The target is an antibiotic biosynthesis monooxygenase from Sphingomonadales, or possibly one domain of it. Its binding site consists of an exposed β-strand edge and an adjoining, partly aromatic surface of helices and loops.

Target sequence: MGFAVIYRWTVAEEHHAAFRARWRKATIHLREHGSLGSLLSRDESGDFVAIALWPSEAVRQAAFGAGSLEEPWPPVERFEETRLEIEDDLWVSSPFASF

Starting sequence of the 84-residue minibinder: MRVDIIEFTAPSGTEVKIVIKREGGLVRLRVYFNGKVYIFRYRQSDDPKRDAKTKMNVLYFMIGDKELVAAILKQLEGYVDANS

The predicted pose of the binder on its target:
């Protein structure tokens, strides 16, 4: 069963550019290991928020178990993830994706 | 509702605090060190040690400190054993 994960990061402003760049690399890496993609946004408090889709828990476990990229993340003050069960999926392909 | 707290010093000297809130099968795992907090919210499965390992793989992906993550996982596994 496919599922979603919502991520939230609190990152000091001097690290935002580095965080966006590292998040992009991490997300591309995870897509190469079976992720169904993600997007990154900012909420009104300034936190970074991402929504990621996975086809199964086993695929996600394998992707994260394959190891991290060598590049360090910039400092993150707070990280949160919440697993969500998909009840209904009416998702449309993103009009904002660049490739 | 149940809240359990684990505090320990990792081999590196890093002081770690783990707060585990469980309510109706829902788990909030909070891990504090170096002035930072990492939070995981999930529904407990039939394999709580695998749950912990999965979340620690994500933590490792975020922080890159294999020894610290291994120390935290060991504490979580002990917690699972004590509360199984």
């Amino acid at each position: 069963m496919g599922f979603a994960v919502i991520y939230r990061w609190t990152v000091a402003e001097e690290h935002h550019a580095a965080f966006r760049a590292r998040w992009r690399k991490a997300t591309i890496h995870l897509r190469e290991h079976g992720s169904l993609g993600s997007l990154l946004s900012r909420d009104e408090s300034g936190d970074f928020v991402a929504i990621a889709l996975w086809p199964s828990e086993a695929v996600r476990q394998a992707a994260f178990g394959a190891g991290s990229l060598e590049e360090p993340w910039p400092p993150v003050e707070r990280f949160e993830e919440t697993r969500l069960e998909i009840e209904d999926d009416l998702w449309v392909s993103s009009p904002f994706a660049s490739f | 509702m149940r809240v359990d707290i684990i505090e320990f010093t990792a081999p590196s000297g890093t002081e770690v605090k783990i707060v585990i809130k469980r309510e109706g099968g829902l788990v909030r795992l909070r891990v504090y060190f170096n002035g930072k907090v990492y939070i995981f919210r999930y529904r407990q499965s039939d394999d709580p040690k695998r749950d912990a390992k999965t979340k620690m793989n994500v933590l490792y992906f975020m922080i890159g400190d294999k020894e610290l993550v291994a120390a935290i996982l060991k504490q979580l596994e002990g917690y699972v054993d004590a509360n199984s």

All structures and effects on binding described here are computed, and none has been measured in an experiment.

In the starting complex, V37, I39 and R41 of the binder's fourth strand form backbone hydrogen bonds with target E77, F79, E81 and R83. The binder's first helix lies alongside, setting V58, F61 and M62 against a surface that includes target W9, F64, W73 and F79. Each variant is made from and compared with the best design so far, called the template. Mutations always refer to the binder.

## Variant 1: K55A

K55A, in the first helix, is predicted to be neutral. The lysine forms a salt bridge with target E81 but also lies near the positive target R60, whereas alanine only grazes target R83. An attraction and a repulsion disappear together and may roughly cancel. The template keeps K55.

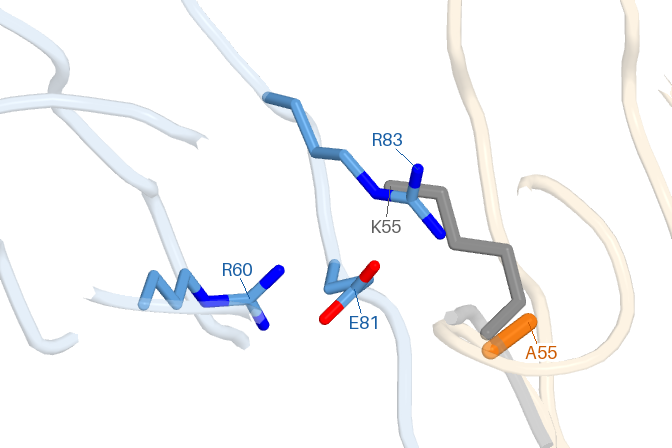
K55A with target R60, E81 and R83, showing the old side chain in gray, the new one in orange and target residues in blue. Throughout, dashed lines are the polar contacts of just the one model drawn; the text counts only contacts that most of the models share.

## Variant 2: I39K

With I39K, predicted binding is greatly reduced. Isoleucine sits midway along the paired strand, bonding through its backbone to target F79 and E81 and resting against target E80. The mutant cannot be placed reliably on the target, so any explanation is tentative, but losing a β-branched, strand-favoring residue may unsettle the pairing.

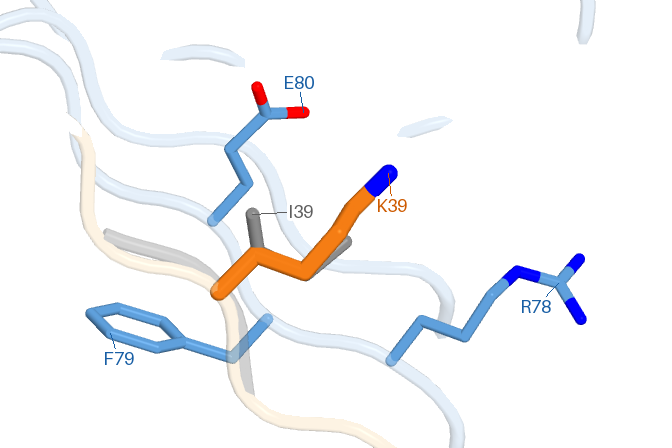
I39K beside target R78, F79 and E80.

## Variant 3: R41K

R41K leaves predicted binding unchanged. Lysine reproduces the arginine's salt bridge to target E80, its contact with target T82 and its backbone pairing. The two long cations appear interchangeable at this end of the strand, and the template stays as it is.

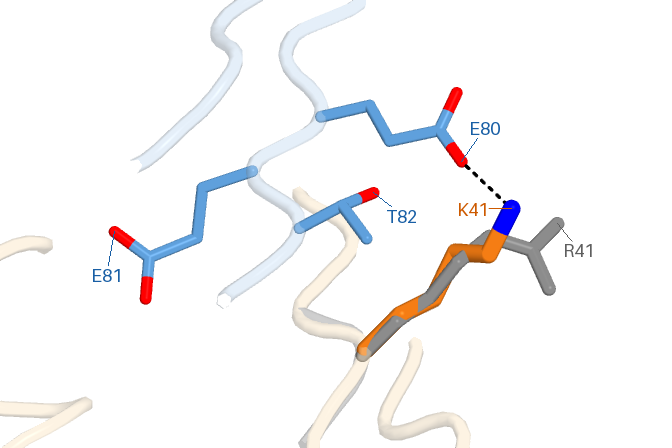
R41K with target E80, E81 and T82.

## Variant 4: N57F

The modelled interaction gets weaker with N57F. On the binder helix, asparagine touches target F64, and phenylalanine extends that contact to target Q61 and G65. However, hydrogen bonds from binder T54 to target Q61 and from binder F61 to target S68 are lost, suggesting that the ring disturbs the seating of the helix.

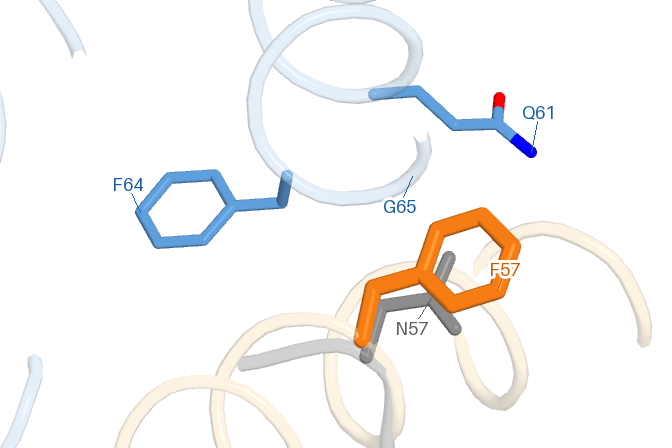
N57F alongside target Q61, F64 and G65.

## Variant 5: V37A

By the model, V37A is about as likely to bind as the template. Alanine preserves the backbone bonds to target E77 and F79 but gives up the valine's contact with target R78. Binder I39 now touches that arginine, which may compensate. Valine is retained.

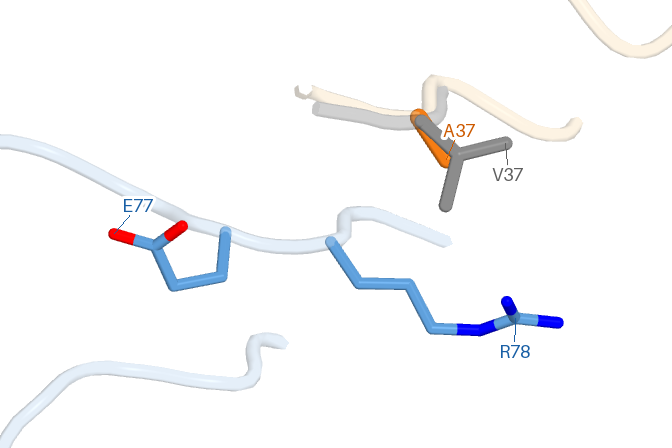
V37A near target E77 and R78.

## Variant 6: F61Y

Predicted binding is unchanged by F61Y. This helix residue nestles among target A26, H29, L30, F64 and S68. Tyrosine keeps those neighbors, reaches target G67 and hydrogen-bonds to target H29. The new bond may only repay the cost of taking a hydroxyl out of water, and the mutation is not adopted.

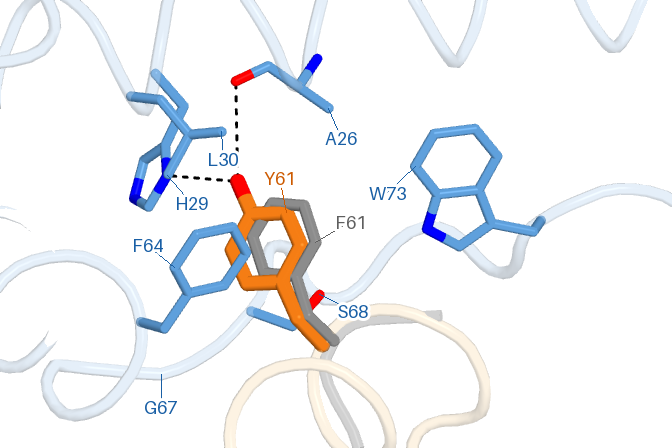
F61Y among target A26, H29, L30, F64, G67, S68 and W73.

## Variant 7: F40K

F40K is predicted to be strongly deleterious. The phenylalanine projects from the paired strand onto target F79 and E81, while the lysine variant yields no dependable model of the complex. A charge is probably a poor substitute for aromatic packing here, even with a target glutamate nearby.

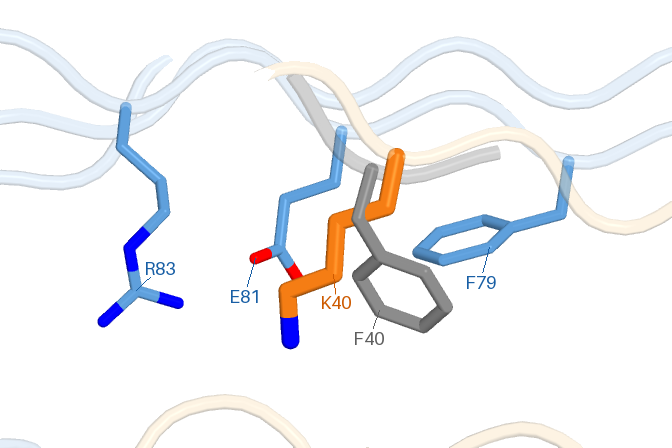
F40K with target F79, E81 and R83.

## Variant 8: R41N

R41N improves predicted binding and is carried into the template. Asparagine keeps the strand pairing and replaces the salt bridge with hydrogen bonds to target E80, T82 and the backbone of E81. Binder R28 takes over the bridge to target E80, and also replaces binder R30 as the positive charge near target R78. A short amide seems to suit this polar stretch while leaving the glutamate available to another partner.

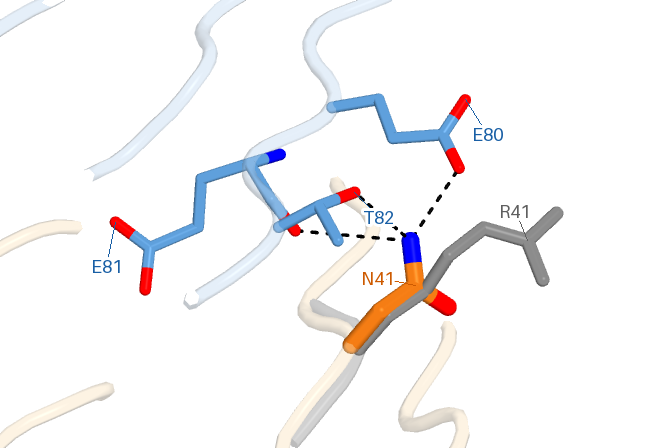
R41N beside target E80, E81 and T82.

## Variant 9: I39Y

The modelled interaction becomes much weaker with I39Y. Tyrosine maintains the backbone pairing and touches target R78 as well as E80. Yet binder R28 loses its salt bridge to target E80, and binder N41 its extra bond to the backbone of target E81. The ring may crowd this polar network.

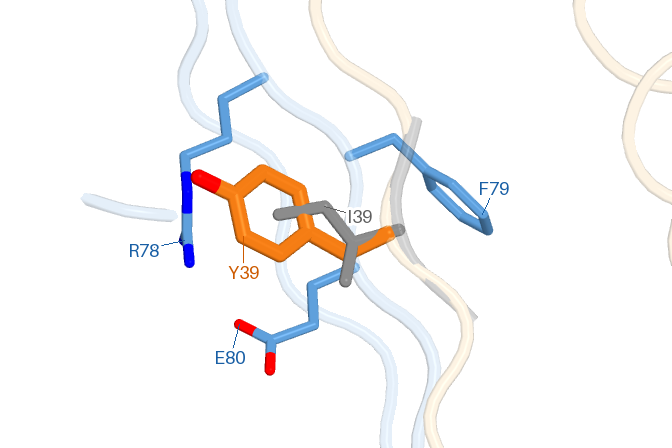
I39Y with target R78, F79 and E80.

## Variant 10: I39R

I39R makes the design far less likely to bind, by the model. Arginine keeps the isoleucine's contacts but forms no salt bridge with target E80, and the same bonds from binder R28 and N41 disappear. Taken together, the lysine, tyrosine and arginine results suggest that position 39 needs a compact, β-branched hydrophobic residue.

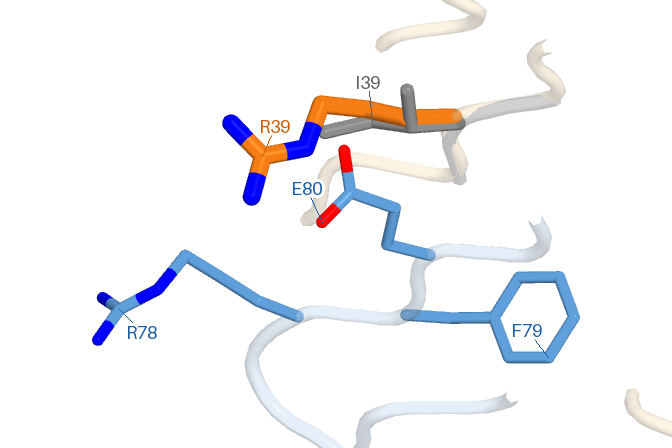
I39R near target R78, F79 and E80.

## Variant 11: F61Y

Repeated on the template containing N41, F61Y is again predicted to be neutral. Tyrosine gains the hydrogen bond to target H29 and a backbone bond to target S68, while binder M62 loses touch with target W73. The added polar contacts bring no evident net advantage, so phenylalanine stays.

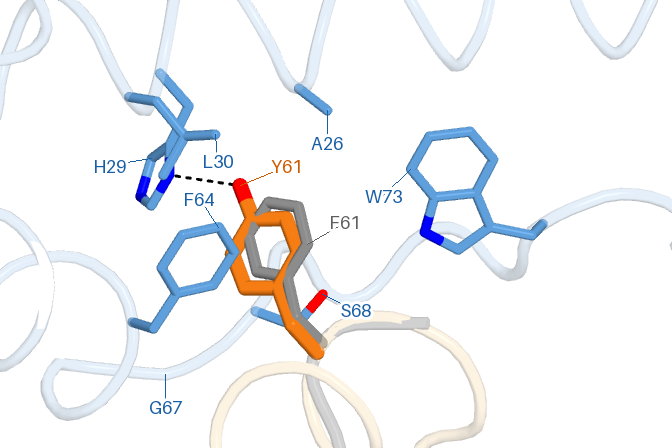
F61Y surrounded by target A26, H29, L30, F64, G67, S68 and W73.

## Variant 12: F61L

With F61L, the modelled interaction is about as strong as before. Of the ring's many target partners, leucine retains only F64. Elsewhere, binder N57 trades its contact with target F64 for a hydrogen bond to target Q61, and binder M62 reaches target V76. These shifts may compensate, although the contacts do not fully explain the tolerance. The template is unaltered.

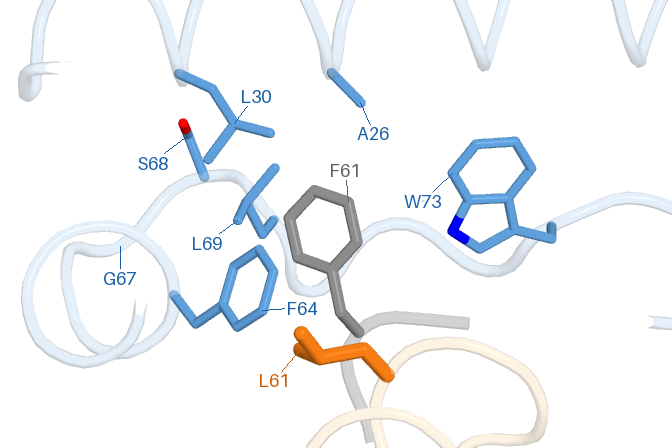
F61L with target residues including A26, L30, F64, S68 and W73.

## Variant 13: K55N

K55N is predicted to be beneficial and joins R41N in the template. Asparagine gives up both the salt bridge to target E81 and the proximity to target R60, and hydrogen-bonds to target R83. Binder Y42 also settles against that arginine. Since removing the charge with alanine is neutral on the earlier template, these new contacts are the likelier source of the gain.

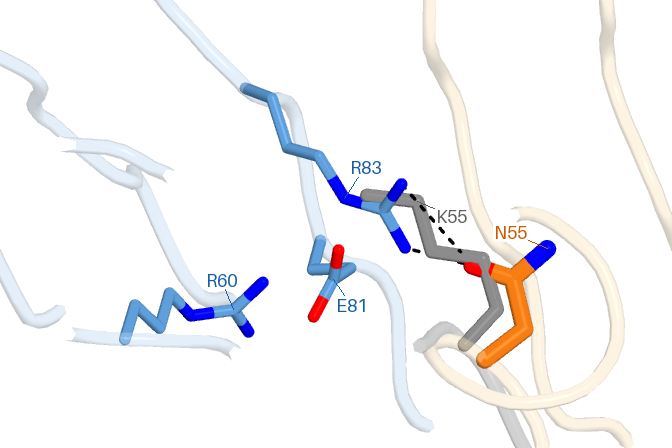
K55N alongside target R60, E81 and R83.

## Variant 14: N55W

Predicted binding is sharply reduced by N55W. Tryptophan loses the hydrogen bond to target R83 and only brushes that residue, which binder T54 now contacts. A salt bridge between binder K36 and target E77 also disappears at the other end of the strand, hinting that the bulky indole shifts the wider interface.

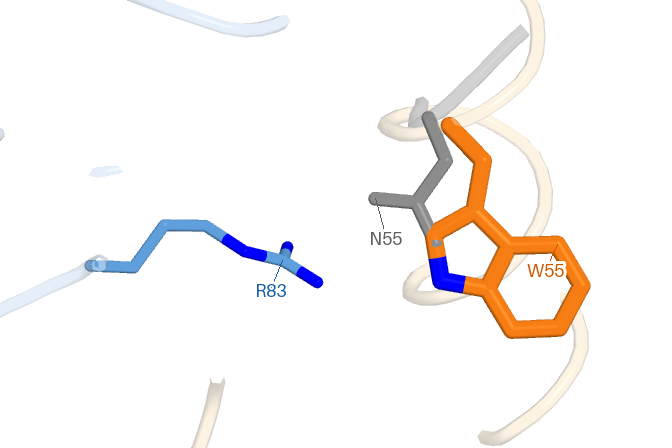
N55W next to target R83.

## Variant 15: V37I

V37I is predicted to be neutral and is not kept. Like valine, isoleucine pairs with target E77 and F79 and leans on target R78. With alanine also tolerated, this strand position appears to contribute mainly through its backbone.

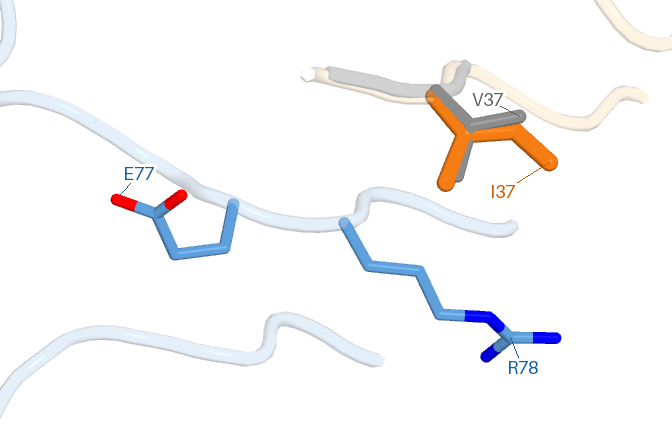
V37I with target E77 and R78.

## Variant 16: S12D

S12D leaves the modelled interaction essentially unchanged. The residue lies in a binder loop where neither serine nor aspartate makes lasting contact with the target, so the added charge presumably has little to act on. The template keeps serine.

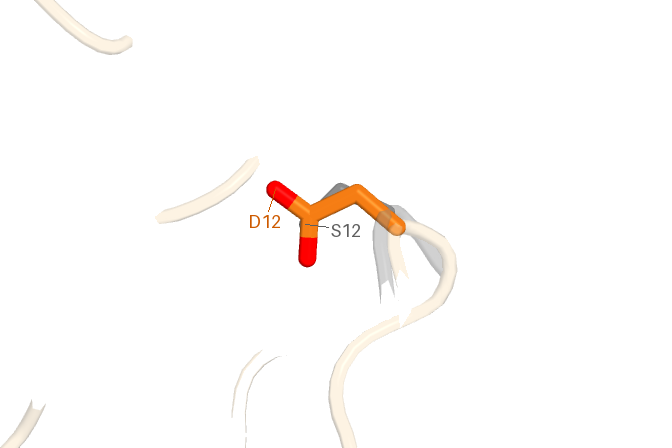
S12D, with no target residue close enough to be drawn.

## Variant 17: N41F

By the model, the N41F variant is much less likely to bind. Phenylalanine preserves the backbone pairing and the contact with target T82, but cannot supply the amide's hydrogen bonds. Binder R28 also loses its bridge to target E80, and binder R30 again approaches target R78. The position appears to need a polar side chain.

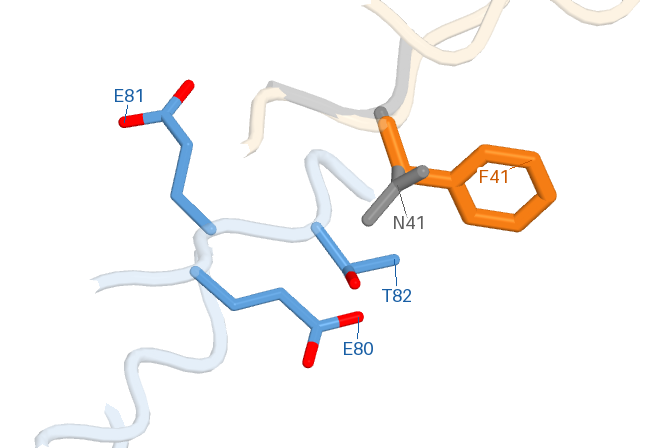
N41F beside target E80, E81 and T82.

## Variant 18: K36R

Predicted binding is unchanged with K36R. Early in the paired strand, lysine forms a salt bridge with target E77. Arginine still touches that glutamate but bonds instead to the backbone of target V76, which binder Y38 now also contacts. The exchange appears even, and lysine remains.

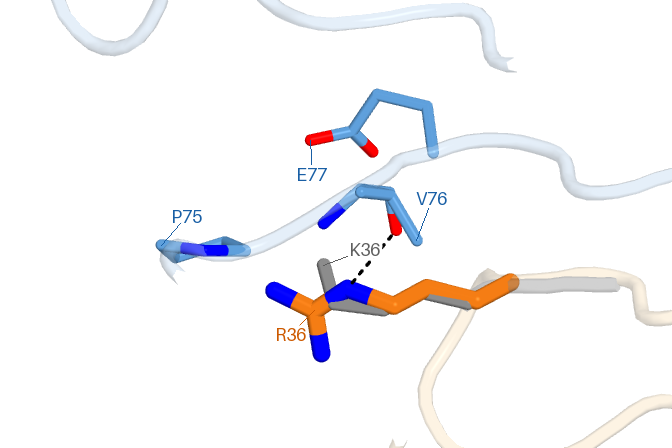
K36R near target P75, V76 and E77.

## Variant 19: R30E

The modelled interaction gets stronger with R30E, which is carried forward. Neither residue at this position on the third strand makes persistent contact with the target, so direct contacts do not explain the gain. Binder R30 does approach target R78 in some earlier models, and reversing its charge may improve the longer-range electrostatics.

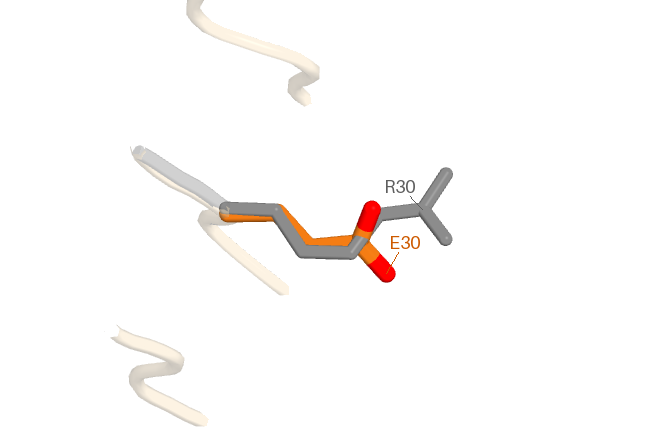
R30E, with no target residue near enough to appear.

## The resulting design and the target's preferences

The best design overall is R30E+R41N+K55N, whose predicted binding is greatly improved over the start and whose interface is modelled with confidence.

Final sequence: MRVDIIEFTAPSGTEVKIVIKREGGLVRLEVYFNGKVYIFNYRQSDDPKRDAKTNMNVLYFMIGDKELVAAILKQLEGYVDANS

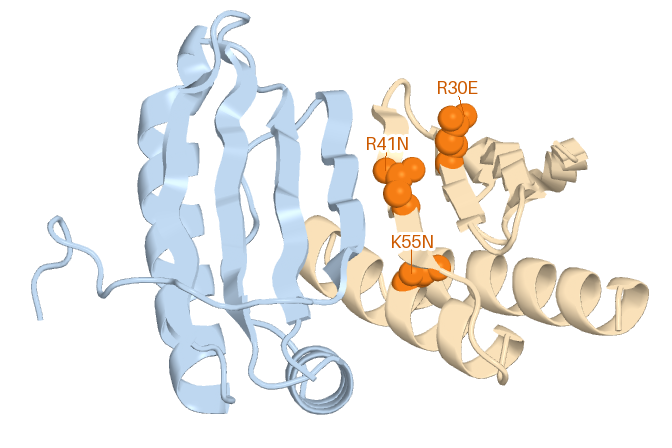
The whole final complex, with the target in pale blue, the binder in pale orange and the side chains of R30E+R41N+K55N as orange spheres.

The predictions favor a binder that pairs with the target strand from E77 to R83 through the backbones of binder positions 37, 39 and 41. Position 37 accepts alanine, valine or isoleucine, whereas position 39 strongly prefers isoleucine to long cations or tyrosine. Position 40 favors phenylalanine over lysine against target F79. On the binder helix, V58, F61 and M62 cover the target's aromatic surface, although only position 61 is varied, and it also accepts tyrosine or leucine.

Around this core, the model favors short polar side chains: asparagine at binder position 41 for target E80, E81 and T82, and asparagine at binder position 55 for target R83. Binder R28 and K36 supply salt bridges to target E80 and E77, while binder position 30 does better with glutamate than with arginine. The changes to avoid, according to the predictions, are positive charges at binder positions 39 and 40 and bulky aromatic rings at 39, 41, 55 and 57, where each ring tried costs hydrogen bonds even when it touches more of the target.